# Mutating an antibody Fv against adenylate kinase

The starting design is an antibody Fv that sits across two helices, a short strand and the C-terminal end of adenylate kinase. All structures and binding outcomes here are computed rather than measured.

Target sequence: MRLILLGPPGAGKGTQAGLLTKKHGIPQLSTGDMLRAAVAQQSEIGKRAKAVMDAGQLVSDEIVNQIVSERIDAPDCANGFILDGYPRTVPQAQALSQMLSGKGLKLDAVIELKVDENALVKRMESRVAETIAKGAQVRSDDNPEAFRKRLVEYREKTAPLSSYYAGTGELRIINGMAPVEEVTAEIERILVPA

Starting design: VH: QVQLVQSGAEVKKPGASVKVSCKASGYTITNSYYHWVRQAPGQGLEWIGKIFPLNNATHFNQKFEDRATLTVDRSTSTVYMELSSLRSEDTAVYYCAKSDYRALGYWGQGTTVTVSS VL: DIQMTQSPSSLSASVGDRVTITCRTSGNIGYDLAWYQQKPGKAPKLLIYNANYLADAVPSRFSGSGSGTDYTLTISSLQPEDFATYYCQHSRRFPYTFGGGTKVEIK

A model of the two together, with the target as the first chain:
Amino acid sequence: MRLILLGPPGAGKGTQAGLLTKKHGIPQLSTGDMLRAAVAQQSEIGKRAKAVMDAGQLVSDEIVNQIVSERIDAPDCANGFILDGYPRTVPQAQALSQMLSGKGLKLDAVIELKVDENALVKRMESRVAETIAKGAQVRSDDNPEAFRKRLVEYREKTAPLSSYYAGTGELRIINGMAPVEEVTAEIERILVPA
Amino acid sequence: QVQLVQSGAEVKKPGASVKVSCKASGYTITNSYYHWVRQAPGQGLEWIGKIFPLNNATHFNQKFEDRATLTVDRSTSTVYMELSSLRSEDTAVYYCAKSDYRALGYWGQGTTVTVSS
Amino acid sequence: DIQMTQSPSSLSASVGDRVTITCRTSGNIGYDLAWYQQKPGKAPKLLIYNANYLADAVPSRFSGSGSGTDYTLTISSLQPEDFATYYCQHSRRFPYTFGGGTKVEIK
Repeated sequence: MRLILLGPPGAGKGTQAGLLTKKHGIPQLSTGDMLRAAVAQQSEIGKRAKAVMDAGQLVSDEIVNQIVSERIDAPDCANGFILDGYPRTVPQAQALSQMLSGKGLKLDAVIELKVDENALVKRMESRVAETIAKGAQVRSDDNPEAFRKRLVEYREKTAPLSSYYAGTGELRIINGMAPVEEVTAEIERILVPA
Repeated sequence: QVQLVQSGAEVKKPGASVKVSCKASGYTITNSYYHWVRQAPGQGLEWIGKIFPLNNATHFNQKFEDRATLTVDRSTSTVYMELSSLRSEDTAVYYCAKSDYRALGYWGQGTTVTVSS
Repeated sequence: DIQMTQSPSSLSASVGDRVTITCRTSGNIGYDLAWYQQKPGKAPKLLIYNANYLADAVPSRFSGSGSGTDYTLTISSLQPEDFATYYCQHSRRFPYTFGGGTKVEIK
């Protein structure tokens, strides 16, 4: 089982990743975790990544792609994995397609959790109101205005990626506003061979 | 706007081969699968196969696997289908199509291939 | 191979009629179903993808429904330009197959 999960903040992406990793015994792979692990292992690519980060620079696509390539070769990825936060761009998605093909592997699906952005903002506002009612402090990142901005940024950055995976036929759109159990069941239905 | 423009009509004898071209524009050819579908006169649609131009991955209908070849020239944004050992029942209109959401979102105009003795 | 059975093979209808076309599959294809419209001498045109999503620039009188093995294309109010042949197609597993078609004719 080899998946990419796409979804904006508040779509339930983390909840679905947690349920799927536990059920299928596969790791969730984030770009940050893979970078940290490569640096800690002092692999050749990890040393290159560390040098760039120590110089205050952003890690290149070439370095990130190589780190992903090495990470998915690890034994805990033998039954598959869930990628989160990678790819973020069409060039990275193309690199992943070529990387997997070269390893005799393929993605099973790219799952996009479709959301109602206004409903997500309302959920955030309700959580803030509950926090205030309980006498707790509202976190700075629970700001509805900041949350709306993150939703817009997510949509703009993801649109080319969604278009790429629509063209490959790997993209599957799921109602991210459905109950958790229904979302999980739909993801599993997509993955079952006929 | 995505456009798929196919090569012109072909007349062939049994046992020959035909190669049909499909030039894509308005879209980056390495970002989609391209399919081939045929329609015999007065008949329905039959899927032949597909190719991913980024890595040349192909998948075929088993019926055509031994006779069909799919290729791409990325420099001209052109996908090709070659069908060998032609028979009279291969007489059909041949379409190329671009994948969109696991469906055939954009279609070429079709290429008529006539196989007659 | 997954067999795609369309019903009816042809129908006659008047402008303004509600038209329903069915597609039944020999195996579970989930939501991996598309509907196409084809007019004589023309390439097919995508109407519906993923069983119930309307393709770009397709009028809202077209709708798709169903999952698993039973699917329906509905035209809520038939227009003169809707007289054509309609095909269902699955993309669940290889080979992809099409239904036999449904010809919609003027009554």

Antibody residues carry H: for the heavy chain or L: for the light chain and are numbered sequentially along each. Residues without a prefix belong to the target.

The heavy chain covers the helix end at Ala166, Gly167 and Thr168, and reaches Gln94 and Gln98 on another helix. The light chain meets Arg172 on the strand and the stretch from Glu186 to Ala194. Each mutant is made from the running best, initially this design, and compared with it.

## 1. H:Asp100Glu

H:Asp100, in CDR-H3, only grazes Ala166. In the H:Asp100Glu mutant, the predicted interaction with the target is preserved. Glutamate makes the same marginal contact, and a longer acid presumably has little to offer an alanine methyl group. The starting design remains the running best.

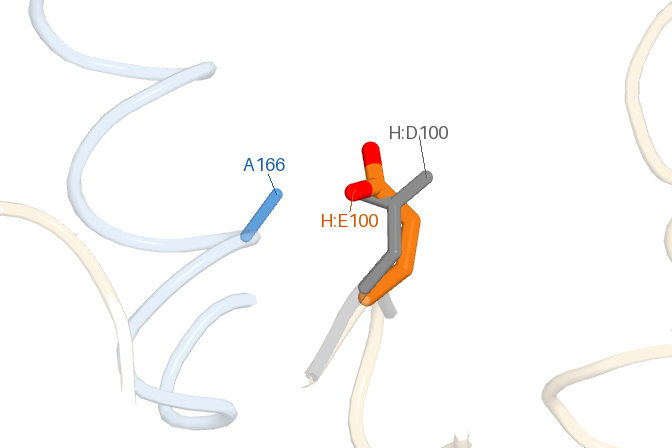
H:Asp100Glu beside Ala166, with the old side chain gray, the new one orange and the target blue. Each close-up shows one of several predicted models, with close polar atoms joined by dashes; a bond that most other predictions lack is treated as absent in the text.

## 2. L:Arg92Asn

L:Arg92, in CDR-L3, hydrogen-bonds to the backbone of Arg189 and Val192, while lying near the like charge of Arg172. What L:Arg92Asn produces is much weaker predicted binding, with no reliable placement on the target. Asparagine is probably too short to reach those backbone groups, a loss that would outweigh any relief from repulsion. The arginine stays.

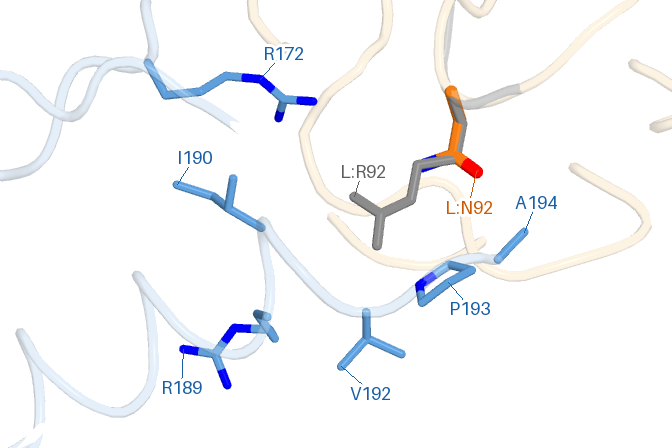
L:Arg92Asn laid onto the earlier pose, near Arg172, Arg189 and Val192.

## 3. H:Phe52Ile + L:Tyr31Ser + L:Asp32Thr + L:Arg92Gly

H:Phe52 in CDR-H2 rests against Thr168. In CDR-L1, L:Tyr31 lies against Glu186 and L:Asp32 forms a salt bridge with Arg172, while L:Arg92 holds the C-terminal backbone. Here the four mutations sharply lower predicted binding, and the complex becomes uncertain. Two aromatic rings and two charges disappear together, so no single loss can be blamed, although replacing L:Arg92 alone is already costly. The set is dropped.

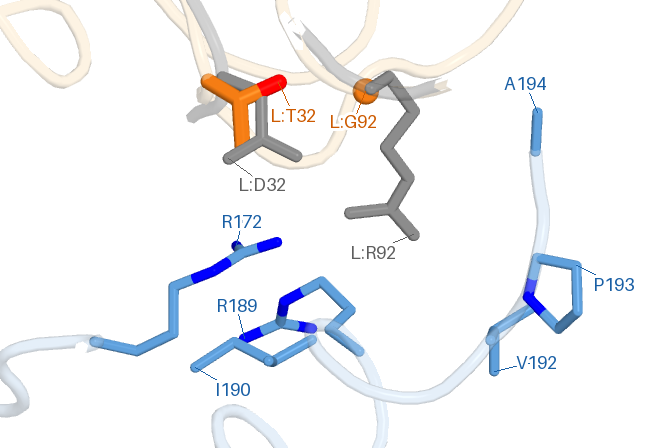
L:Arg92Gly and L:Asp32Thr laid onto the earlier pose, near Arg172, Arg189 and Val192.

## 4. H:Tyr101Phe

H:Tyr101, in CDR-H3, makes a backbone-to-backbone hydrogen bond with Ala166 and sets its side chain against Ala166, Leu171 and Ile173. Predicted binding after H:Tyr101Phe is on par with that of the running best. Phenylalanine keeps all these contacts, suggesting that this nonpolar patch has little use for the hydroxyl. L:Tyr31 also gains a hydrogen bond and packing with Arg189, without evident benefit. The running best is unchanged.

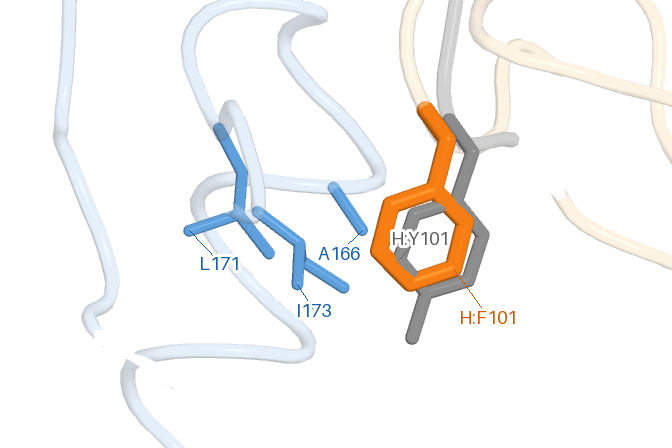
H:Tyr101Phe against Ala166, Leu171 and Ile173.

## 5. H:Tyr101Met

The same tyrosine, on the patch formed by Ala166, Leu171 and Ile173, now becomes methionine. The mutation helps predicted binding. Methionine keeps the same partners and backbone bond, and L:Tyr31 again engages Arg189. Because phenylalanine does all this too, the contacts do not explain the gain. A flexible nonpolar chain may simply fit the patch better than a rigid ring. This mutant becomes the running best.

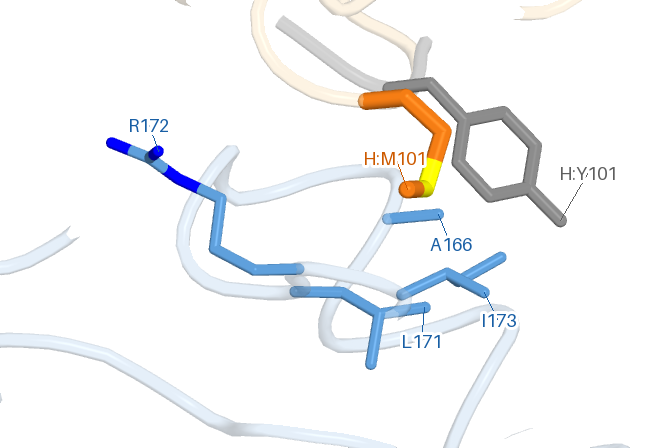
H:Tyr101Met among Ala166, Leu171, Arg172 and Ile173.

## 6. H:Tyr27Trp + H:Thr30Leu + H:Ser32Asn + L:Asp32Ser

Three CDR-H1 residues change, each with a hydrogen bond: H:Tyr27 to the Ser163 backbone, H:Thr30 to Gln94, and H:Ser32 to the backbone of Gly167, which it also lies against. L:Asp32 pairs with Arg172. In this mutant, the predicted interaction is greatly weakened, and no dependable binding geometry emerges. Disturbing so many polar contacts at once is a plausible cause, but their shares cannot be separated. The set is discarded.

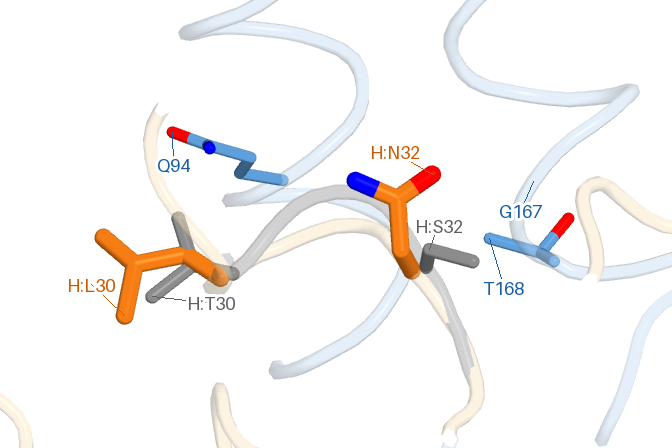
H:Ser32Asn and H:Thr30Leu laid onto the earlier pose, near Gln94, Gly167 and Thr168.

## 7. H:Asp100Trp

H:Asp100 still makes only glancing contact with Ala166. H:Asp100Trp produces tighter predicted binding. Tryptophan packs against Ala166, while H:Arg102 loses its packing with Arg172. A broad, uncharged ring probably covers the alanine in a way that neither aspartate nor glutamate can. The mutation joins H:Met101 in the running best.

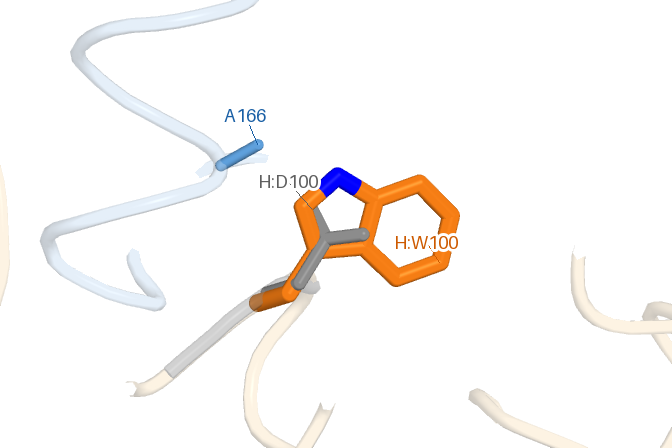
H:Asp100Trp beside Ala166.

## 8. H:Tyr27Trp + H:Ser99Thr + L:Leu33Val + L:Tyr53Lys

H:Tyr27 hydrogen-bonds to the Ser163 backbone, and H:Ser99 in CDR-H3 to that of Gly167. L:Leu33 in CDR-L1 has no lasting target contact. L:Tyr53 in CDR-L2 lies against Ile173 and bonds to its backbone. Here the combination raises predicted binding.

H:Trp27 now lies on Ser163 and Gly167, and H:Thr99 on Gly167, each trading a hydrogen bond for packing. L:Lys53 keeps the bond to Ile173 without the packing, and L:Val33 stays clear of the target. Glycine has no side chain, so closer cover of its exposed backbone may help, but this mutant cannot assign credit. All four mutations are carried forward.

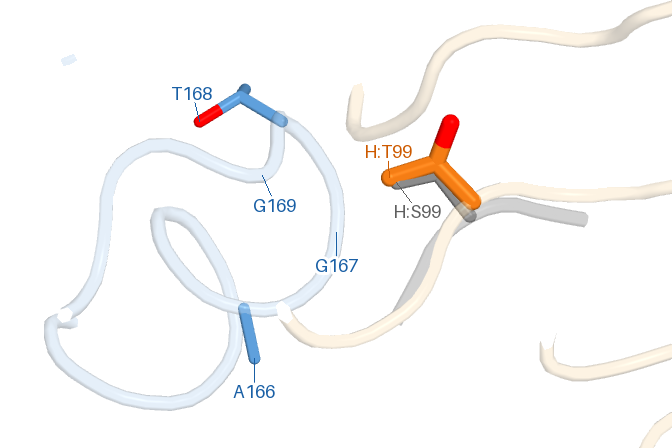
H:Ser99Thr beside Ala166, Gly167, Thr168 and Gly169.

## 9. H:Thr30Ile + H:Thr99Asp + H:Arg102Leu + L:Asp32Gly

H:Thr30 by now only brushes Gln94 and Tyr164, and H:Thr99 rests on Gly167. H:Arg102 in CDR-H3 lies against Gly169, near the like-charged Arg172, which L:Asp32 pairs with. Predicted binding after these mutations is far worse than that of the running best, with no trustworthy docked arrangement. Losing the salt bridge could be responsible, as could placing an acid near the backbone carbonyls of a helix end. None of the four is kept.

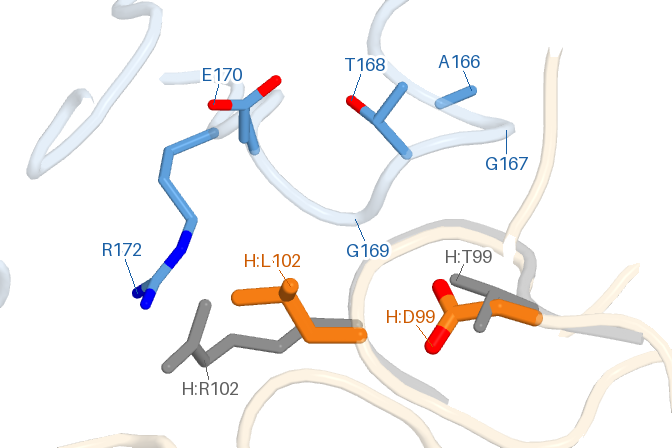
H:Arg102Leu and H:Thr99Asp laid onto the earlier pose, near Gly167, Gly169 and Arg172.

## 10. H:Ser32Ile

H:Ser32 sits against Gly167 and hydrogen-bonds to its backbone. H:Ser32Ile badly hurts predicted binding. Isoleucine still touches Gly167 but cannot make the side-chain bond. H:Trp27 loses Ser163 and Gly167, and H:Leu54 loses Gln98, while L:Arg92 gains a bond to the Ile190 backbone. The bulkier, nonpolar residue seems to unsettle the heavy chain's fit. The serine stays.

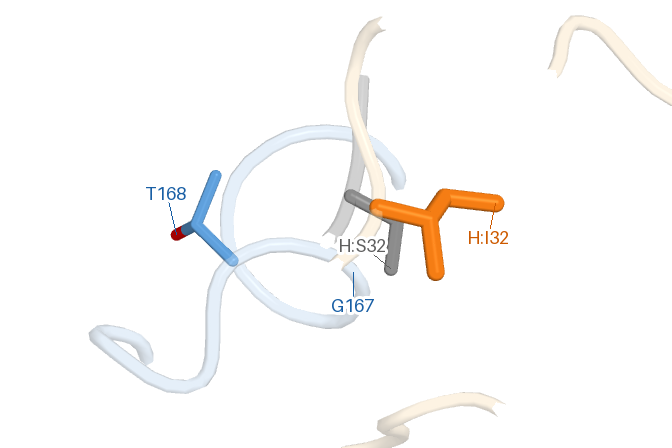
H:Ser32Ile beside Gly167 and Thr168.

## 11. H:Thr99Ser

H:Thr99 packs against Gly167, and this mutation restores the original serine. In the H:Thr99Ser mutant, the predicted interaction is much weakened, and the Fv has no convincing position on the target. Threonine's extra methyl may support the packing or steady CDR-H3. Since earlier designs tolerate serine, the need for threonine probably depends on the mutations introduced alongside it. It is retained.

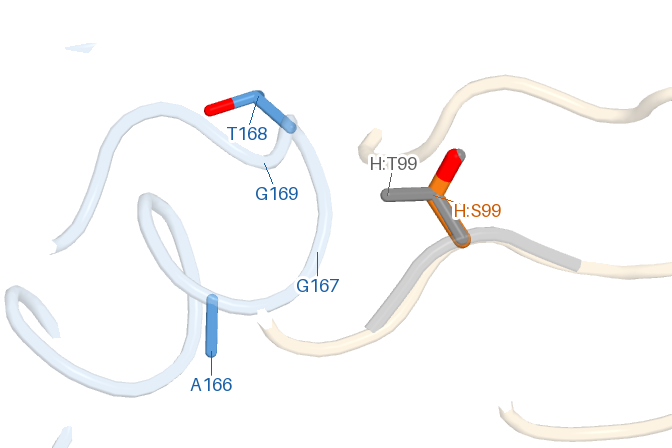
H:Thr99Ser laid onto the earlier pose, near Ala166, Gly167, Thr168 and Gly169.

## 12. H:Ser32Pro

H:Ser32, with its hydroxyl bonded to the Gly167 backbone, now becomes proline. The result is far weaker predicted binding. Proline touches Tyr164, Gly167 and Thr168, and L:Tyr31 gains a bond to Arg189. However, the serine's bond is gone, H:Trp27 leaves Ser163 and Gly167, and H:Phe52 leaves Thr168. As with isoleucine, nonpolar contact appears to be no substitute for a small hydrogen-bond donor. The mutation is dropped.

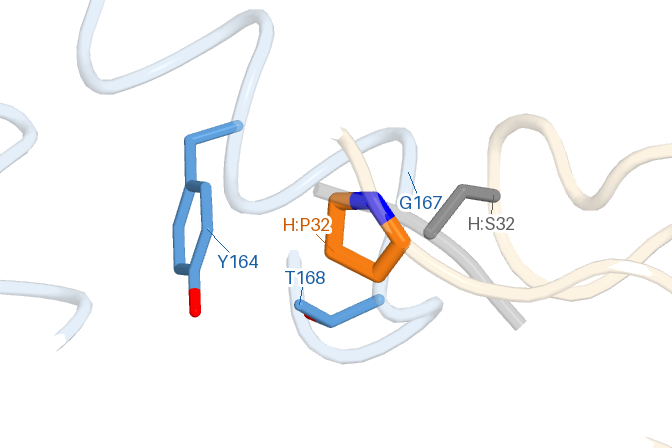
H:Ser32Pro beside Tyr164, Gly167 and Thr168.

## 13. H:Lys98Tyr

H:Lys98, at the base of CDR-H3, skims Gly167. Here H:Lys98Tyr lowers predicted binding. Tyrosine finds no stable target contact, H:Trp27 loses Ser163 and Gly167, and H:Asn55 loses a hydrogen bond to Ser101. The effect is probably indirect, with the ring disturbing how neighboring loops sit. The lysine stays.

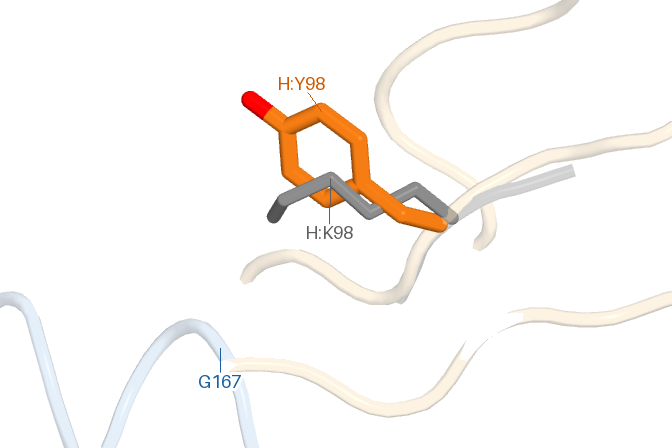
H:Lys98Tyr near Gly167.

## 14. L:Arg93Asp

L:Arg93, in CDR-L3, now has only fleeting contact with Ala194. Predicted binding after L:Arg93Asp is about level with that of the running best. Aspartate makes no persistent contact, and tolerance of a charge reversal suggests that this position is peripheral. The running best is unchanged.

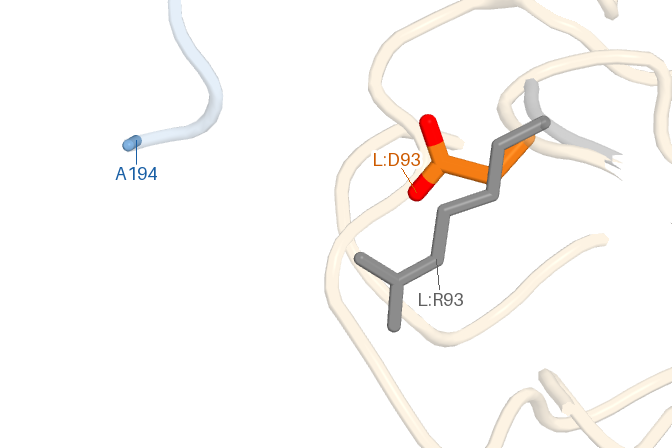
L:Arg93Asp near Ala194.

## The resulting design

The best design overall is mutant 8, carrying H:Tyr27Trp + H:Ser99Thr + H:Asp100Trp + H:Tyr101Met + L:Leu33Val + L:Tyr53Lys. Its predicted binding is far better than that of the start, and its interface is modelled with confidence.

Final design: VH: QVQLVQSGAEVKKPGASVKVSCKASGWTITNSYYHWVRQAPGQGLEWIGKIFPLNNATHFNQKFEDRATLTVDRSTSTVYMELSSLRSEDTAVYYCAKTWMRALGYWGQGTTVTVSS VL: DIQMTQSPSSLSASVGDRVTITCRTSGNIGYDVAWYQQKPGKAPKLLIYNANKLADAVPSRFSGSGSGTDYTLTISSLQPEDFATYYCQHSRRFPYTFGGGTKVEIK

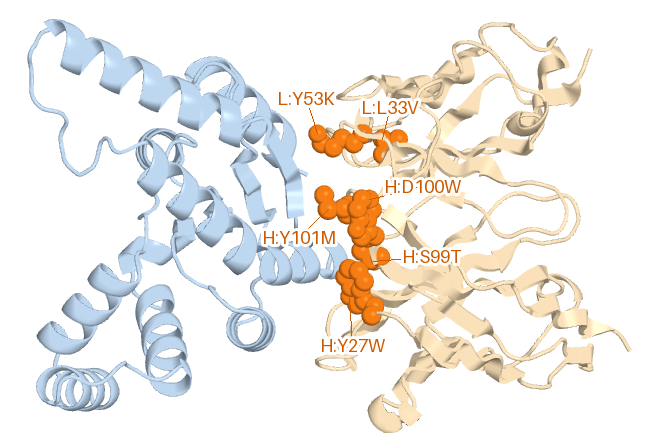
The final complex, with the target pale blue, the binder pale orange and the side chains that differ from the start as orange spheres.

## What this target wants

The predictions favor close cover of the helix end around Gly167. That means a small hydrogen-bond donor at H:32, threonine at H:99 in this background, and the backbone bonds from H:Tyr33 to Gly167 and from H:Met101 to Ala166. Tryptophan is favored over an acid at H:100, and flexible methionine over an aromatic ring on the Ala166, Leu171 and Ile173 patch. H:Trp27 adds packing, though its benefit is never isolated.

On the light chain, the predictions favor the long reach of L:Arg92 to the C-terminal backbone. The salt bridge from L:Asp32 to Arg172 also looks worth keeping, although it is only ever removed alongside other changes. L:93 tolerates either charge.

The predictions argue against nonpolar residues at H:32, tyrosine at H:98, short side chains at L:92, and removing several polar contacts at once.